Shaping a minibinder around a phenylalanine

A phenylalanine stands on one helix of our target, offering a flat, greasy ring among charged neighbours. The target is a zinc-finger-containing protein from Robbsia andropogonis, possibly just one domain of it, and the design is an 84-residue minibinder. All structures here are computed, and every effect on binding is a judgment drawn from a model's assessment of the predicted interface, with nothing measured.

Target sequence: MRVGRPIKAPTSVKCDYCGEPAMLRKFGDDGYPYSVDRKPVWICVPCQAWVPVRAGKENKPAGRLANTELREAKQAVHAALEPFVERKMARDGANVFEARGKALRWAAAAAGIEEEKTNFHTLSLDESLRISAFIGEYLERRAQQK

Starting binder: QVFESYEEIREAFINYMKEILEEYGYSSSLVYRVVDYYNNYDPSDKEFYEYLRSKFPEEAAKRILRIFKDAENAYYYYDQYYNQ

Predicted complex (target, then binder):
Amino acid sequence: MRVGRPIKAPTSVKCDYCGEPAMLRKFGDDGYPYSVDRKPVWICVPCQAWVPVRAGKENKPAGRLANTELREAKQAVHAALEPFVERKMARDGANVFEARGKALRWAAAAAGIEEEKTNFHTLSLDESLRISAFIGEYLERRAQQK
Amino acid sequence: QVFESYEEIREAFINYMKEILEEYGYSSSLVYRVVDYYNNYDPSDKEFYEYLRSKFPEEAAKRILRIFKDAENAYYYYDQYYNQ
């Protein structure tokens, strides 16, 4: 029971690609992009652009709607970070949440993103590509030092 | 670690938070009150930190805030799995 909390205005979301309103869709709805329940998403079906909701009851978008190109670029960022996350967990005994947070903040700094604003869901295509390029260059330098 | 569902992420997060609270000498059941506040109030980082400081000393409050932020970032892995 949320006694004393004011009622917030309903959330509305626009698609950055076409300018039309995005739709909130849950598992089982027409247009829901996953075959399993991954929480509601805000989606623009014509653009195939979506973002999941944040935790909580307000159904706020977690970040920007991501079309196929951006989702693939973010998947590349994720894949590039995996070795660093695994090493931090193995070497330091770090929990996965902290290890991933640290890895993302480290790489996002290369894209000019301040630590307090680091959020995987808000990465732009340009930022995602810069992060992947940075990690690739870093690994190439490390390999040459051997 | 790869999570296959939101429920797995939530379970892992709650369990980790319980460990952290116990490490600082607090009842692990306080996790549910903290999570309920976060979800019901949707606080800014400043508002959430102030709430945490009402219950925990500075060191614990800062770590709890960081873990909440890090858990939000971990959620993106769930979003990416299906589209390989």

That phenylalanine is the target's F97. The binder surrounds it with F3, with I9, A12 and F13 from helix 1, and with A71 and A74 from helix 4. Helix 4 also runs past the target's E98, R105, F120 and H121. Each round alters the current lead, the best design so far, and is compared with it.

Round 1 makes Y76N in helix 4, which is predicted to impair binding severely. The tyrosine lies against the target's F120 and H121. Asparagine stays beside H121, with a backbone hydrogen bond, but loses F120. A small amide probably cannot cover the surface that the ring does, and the tyrosine stays.

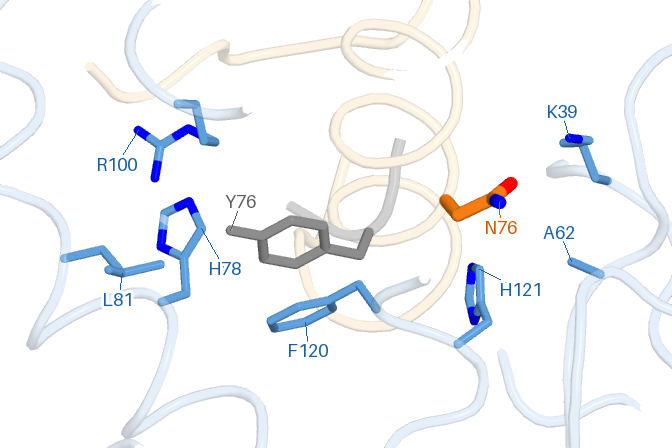
Y76N near the target's F120 and H121, with the old side chain in gray, the new one in orange and target residues in blue. Each close-up shows one of several predicted models, with close polar atoms joined by dashes; the text counts only contacts that most of the models share.

Round 2, A74E in helix 4, leaves predicted binding about the same. Like alanine, the glutamate touches the target's F97, and it adds a salt bridge to the target's R100. The cost of putting a charge beside a nonpolar ring may cancel that gain. The substitution is not kept.

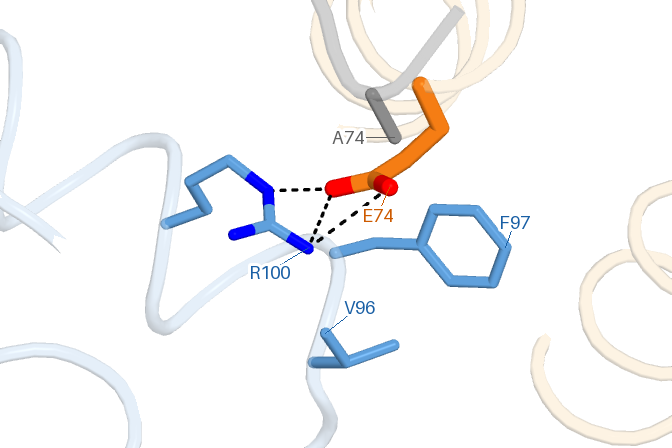
A74E with the target's V96, F97 and R100.

In round 3, F13M in helix 1 is predicted to impair binding greatly. Methionine still reaches the target's F97, but the binder shifts, and its R63 and I67 lose hold of the target's E98. The rigid ring of F13 may brace the binder in a way a flexible chain cannot. F13 remains.

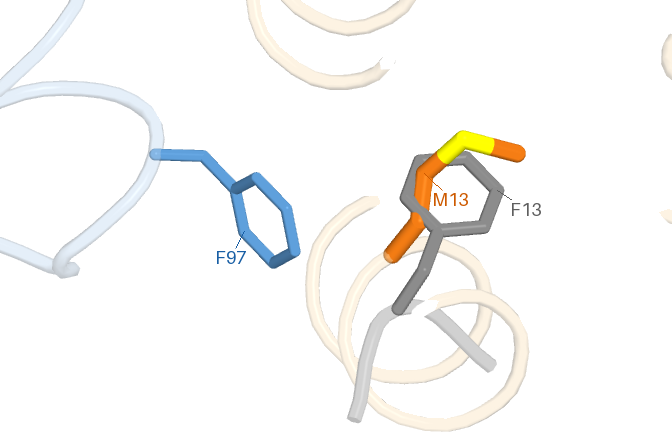
F13M beside the target's F97.

A12E, also in helix 1, comes in round 4 and is predicted to impair binding. The glutamate keeps alanine's contact with the target's F97 and adds a hydrogen bond to the target's N95. That bond perhaps repays too little of the cost of partly shielding a charge from water, and A12 is retained.

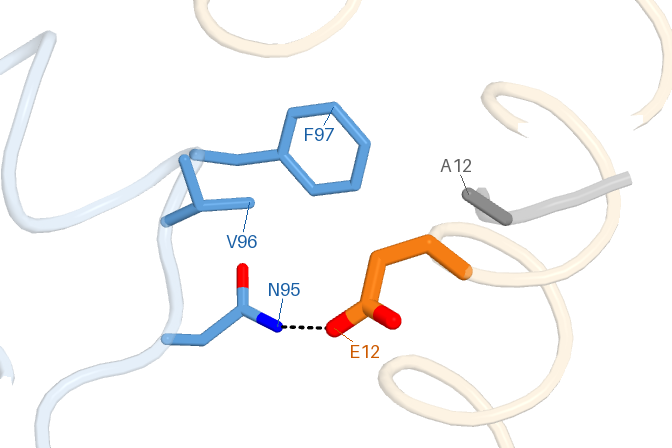
A12E with the target's N95, V96 and F97.

Round 5 tries D42Y in a binder loop, and the substitution is predicted to impair binding sharply. Aspartate forms salt bridges with the target's R54 and K60. Tyrosine touches and hydrogen-bonds to both residues, but it is neutral. This basic target loop seems to prefer a negative charge, so D42 stays.

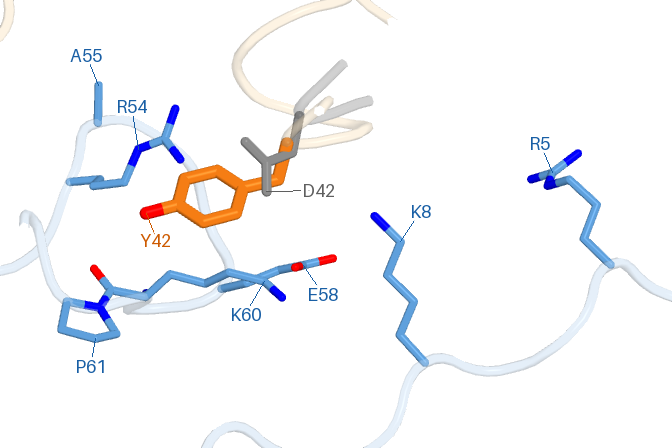
D42Y among the target's R54, E58 and K60.

Round 6 combines Y16R in helix 1 with I67H and Y77Q in helix 4, and the set is predicted to impair binding badly. R16 makes a salt bridge with the target's E98, while the binder's R63 loses its own. H67 gives up isoleucine's contact with E98. Q77 hydrogen-bonds to the target's H78 and R100, where the tyrosine ring used to rest. Trading hydrophobic surface for polar groups may be the problem, though no single change can be blamed. All are dropped.

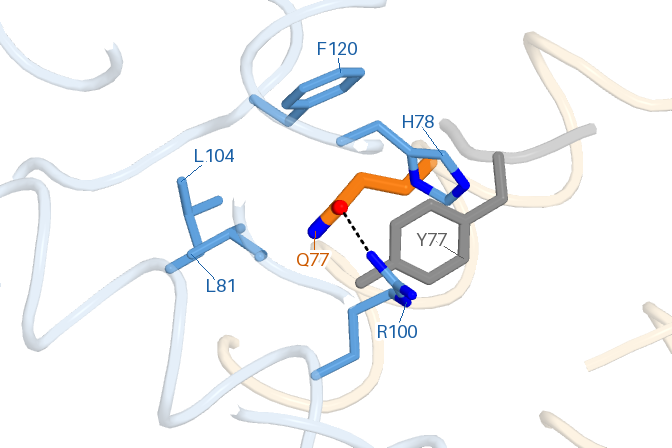
Y77Q with the target's H78, R100 and F120.

Round 7 pairs R66Q with N73D in helix 4, and together they are predicted to improve binding. R66 has a salt bridge to the target's E115 but sits close to the like charge of the target's R105. Glutamine gives up the bridge, removes the repulsion and hydrogen-bonds to the target's N119. N73 touches the target's L104 and bonds to the backbone of F120, whereas D73 bonds to N119, H121 and the backbone of both F120 and H121. Carboxylates are good partners for backbone NH groups, but either substitution could explain the gain. Both enter the current lead.

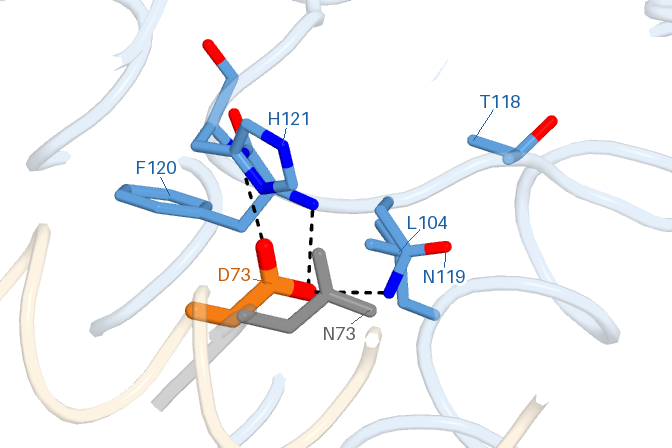
N73D with the target's L104, N119, F120 and H121.

Y76H, in round 8, is predicted to impair binding. In the current lead, Y76 touches the target's P52, K74, F120 and H121 and hydrogen-bonds to K74. Histidine keeps that bond and the contacts with F120 and H121, but no longer reaches P52. The smaller ring probably fills the space less well, and it is not adopted.

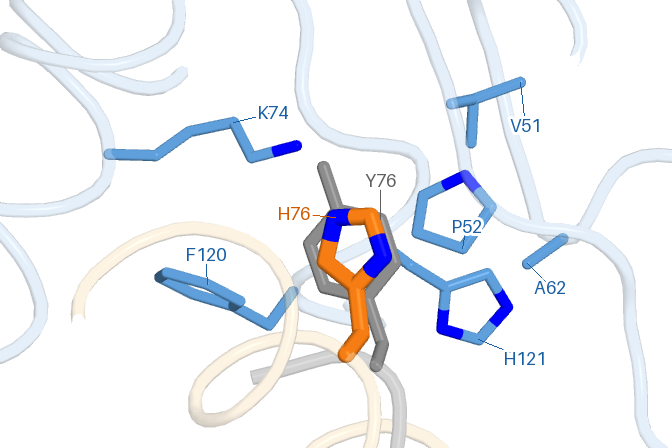
Y76H with the target's P52, K74, F120 and H121.

Round 9 makes I67F in helix 4, and this is predicted to improve binding. The isoleucine by now has no lasting contact with the target, while phenylalanine reaches the target's F97 and E98. The binder's Y16 also trades E98 for the target's V96 and F97. A more complete aromatic enclosure of F97 is the likely benefit. F67 joins the current lead.

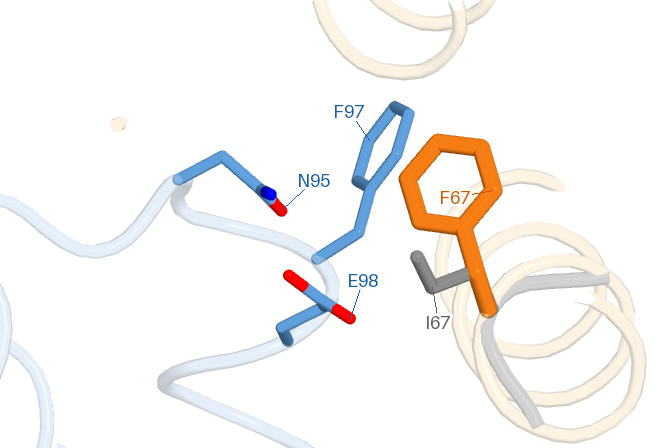
I67F with the target's N95, F97 and E98.

In round 10, Y75K in helix 4 is predicted to impair binding. Tyrosine rests against the target's A55. Lysine loses that contact and brings a positive charge close to the target's K39, a likely source of repulsion. The binder's D42 also loses salt bridges to the target's K57 and K60. Y75 is kept.

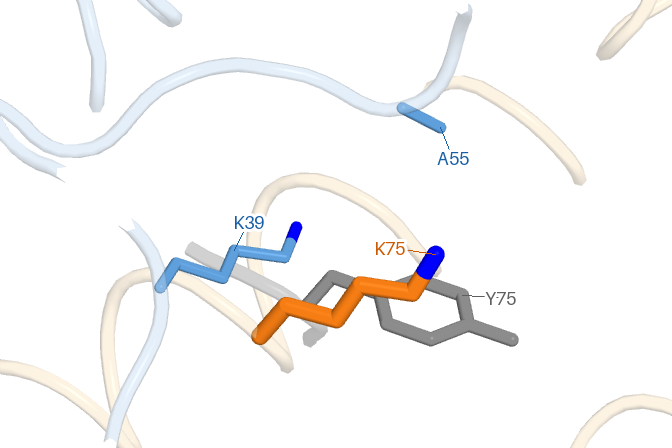
Y75K near the target's K39 and A55.

Round 11 brings F67L, D70W and D73P into helix 4, a combination predicted to impair binding drastically. The model cannot place this binder reliably, so there are no new contacts to read. The substitutions remove a ring beside the target's F97, a salt bridge to its R105, and the aspartate that bonds to its N119 to H121 stretch. Proline also tends to disrupt helices. Any of these could matter, and none of the changes is kept.

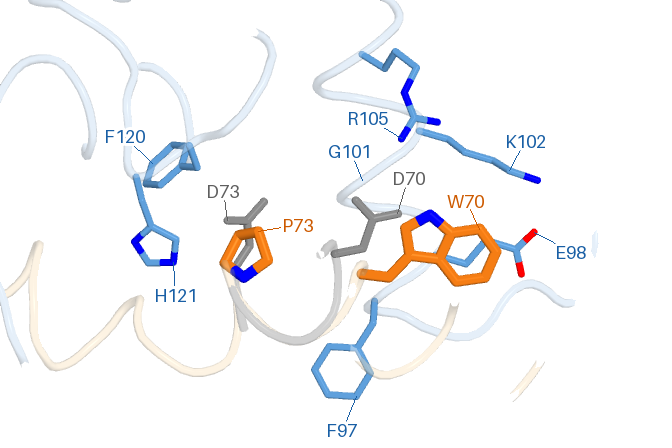
D70W and D73P with the target's F97, R105, F120 and H121.

With Y76Q, round 12 is predicted to impair binding heavily. Glutamine hydrogen-bonds to the target's H121 and touches its A62, but loses tyrosine's contacts with P52, K74 and F120. As with asparagine, an amide appears to be a poor replacement for a broad ring. The current lead is unchanged.

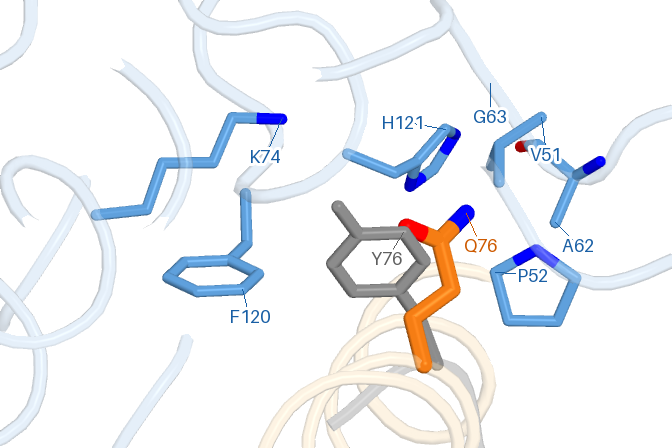
Y76Q with the target's P52, A62, K74, F120 and H121.

Round 13 groups E72L, Q80I and Y81H in helix 4, and they are predicted to impair binding. L72 only grazes the target's R54, where glutamate has a salt bridge. I80 keeps glutamine's contact with the target's R71 but loses a backbone hydrogen bond to its Y34. H81 touches only the target's Q75, whereas tyrosine also reaches R71 and F120. Each position gives something up, so the cause is unresolved, and the group is set aside.

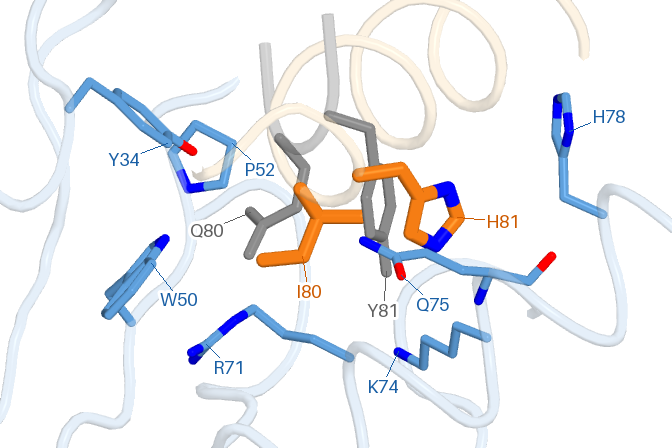
Q80I and Y81H with the target's Y34, R71 and Q75.

R63H, Y76L and Y81L, all in helix 4, make up round 14 and are predicted to impair binding. H63 has a hydrogen bond to the target's E98 in place of a salt bridge. L76 holds the target's P52 and H121 but loses K74 and F120, and L81 makes no consistent contact. The binder also moves on the target. Losing the tyrosine rings plausibly contributes, though the effects cannot be separated. None carries forward.

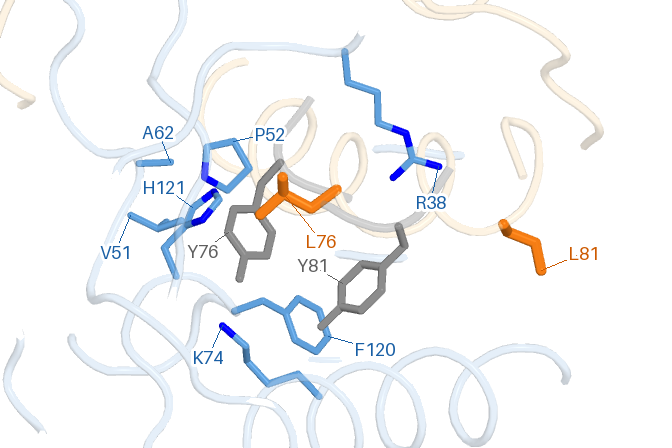
Y76L and Y81L with the target's P52, K74, F120 and H121.

Round 15 tests N40E in helix 2, with little predicted effect on binding. A backbone hydrogen bond to the target's R5 gives way to a salt bridge with its K57. The binder's D42 loses its own bridge to K57, so the lysine seems merely to change partners. N40 stays.

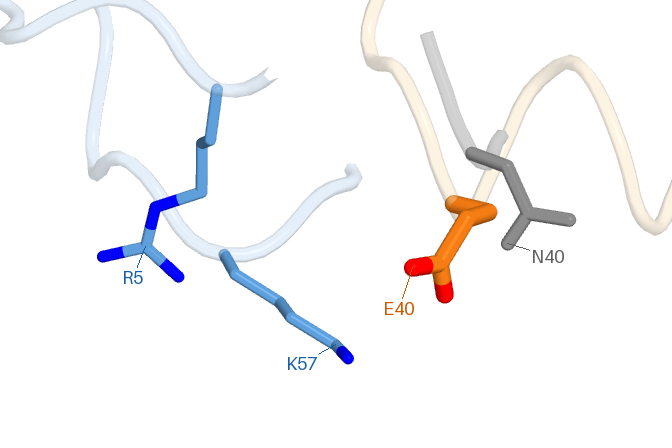
N40E with the target's R5 and K57.

In round 16, Y6E and E11N in helix 1, together with Q80M in helix 4, are predicted to improve binding. E6 turns tyrosine's simple contact with the target's K39 into a salt bridge. Position 11 has no regular target contact before or after. M80 keeps glutamine's contacts with the target's Y34 and R71 and adds W50 and P52, a nonpolar patch well suited to methionine. The charge pair and the added packing are both plausible causes, and the whole set enters the current lead.

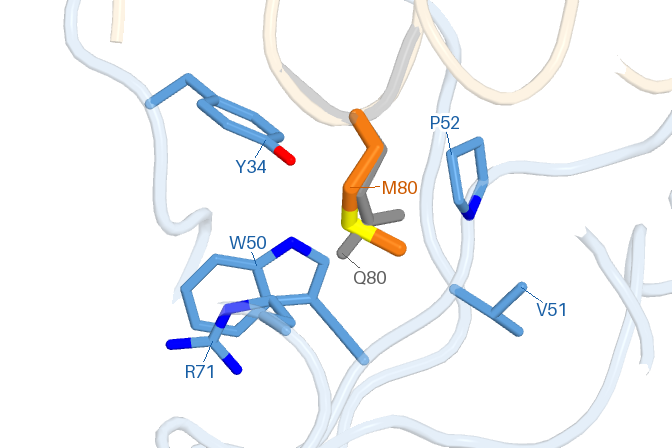
Q80M with the target's Y34, W50, P52 and R71.

Y81S, in round 17, is predicted to impair binding. Tyrosine lies against the target's R71, Q75 and F120 and hydrogen-bonds to the backbone of R71. Serine holds none of these, probably because it is too short to carry its hydroxyl that far. Y81 remains.

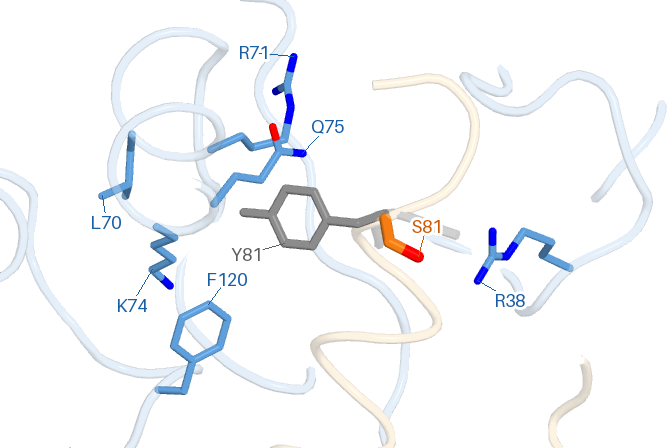
Y81S with the target's R71, Q75 and F120.

Round 18 makes I9L, M80Q and Y81F, and predicted binding is essentially unchanged. L9 meets the target's F97 as isoleucine does. Q80 loses side-chain contact with the target's W50 and R71 but bonds to the backbone of W50. F81 lacks tyrosine's hydrogen bond yet still touches the target's R71, Q75 and F120, and adds K74. The ring may therefore matter more than its hydroxyl, although the substitutions could offset one another. They are not kept.

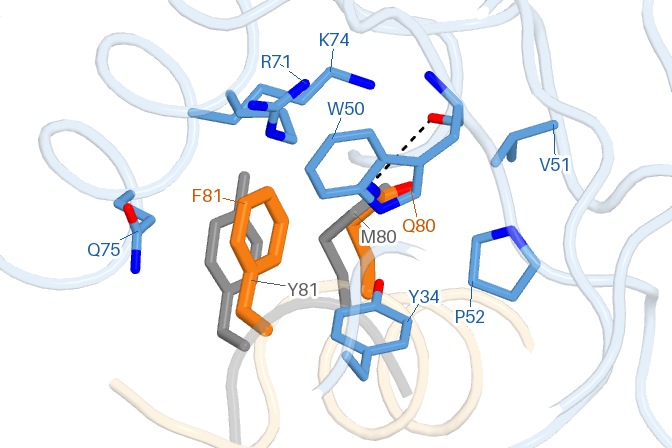
Y81F and M80Q with the target's W50, P52, R71 and Q75.

The best design overall is the one from round 16, carrying Y6E, E11N, R66Q, I67F, N73D and Q80M. It is predicted to bind far better than the starting design, and its interface is modelled with confidence.

Final binder: QVFESEEEIRNAFINYMKEILEEYGYSSSLVYRVVDYYNNYDPSDKEFYEYLRSKFPEEAAKRILQFFKDAEDAYYYYDMYYNQ

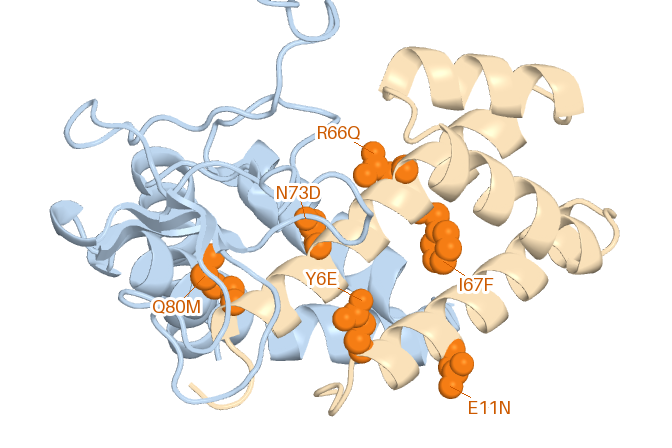
The final complex, with the target in pale blue, the binder in pale orange and the side chains that differ from the start as orange spheres.

The predictions favor a hydrophobic enclosure for the target's F97, with phenylalanines at binder positions 13 and 67, an aliphatic side chain at 9 and alanine rather than glutamate at 12. They also favor large aromatic rings around the target's F120: tyrosine at binder position 76, and tyrosine or possibly phenylalanine at 81.

Around these patches, the preferred binder is acidic where the target is basic, with D42 facing the target's R54 and K60. With less certainty, because they changed only in groups, the predictions support the binder's E6 opposite the target's K39, its D73 against the N119 to H121 loop, a neutral residue at 66 beside the target's R105, and its M80 over the target's W50 and P52.

They argue against replacing the interface rings with smaller or polar side chains, removing the charge at binder position 42, or placing a lysine near the target's K39. An added hydrogen bond or salt bridge is not enough in itself, especially when it costs packing or takes a partner from another binder residue.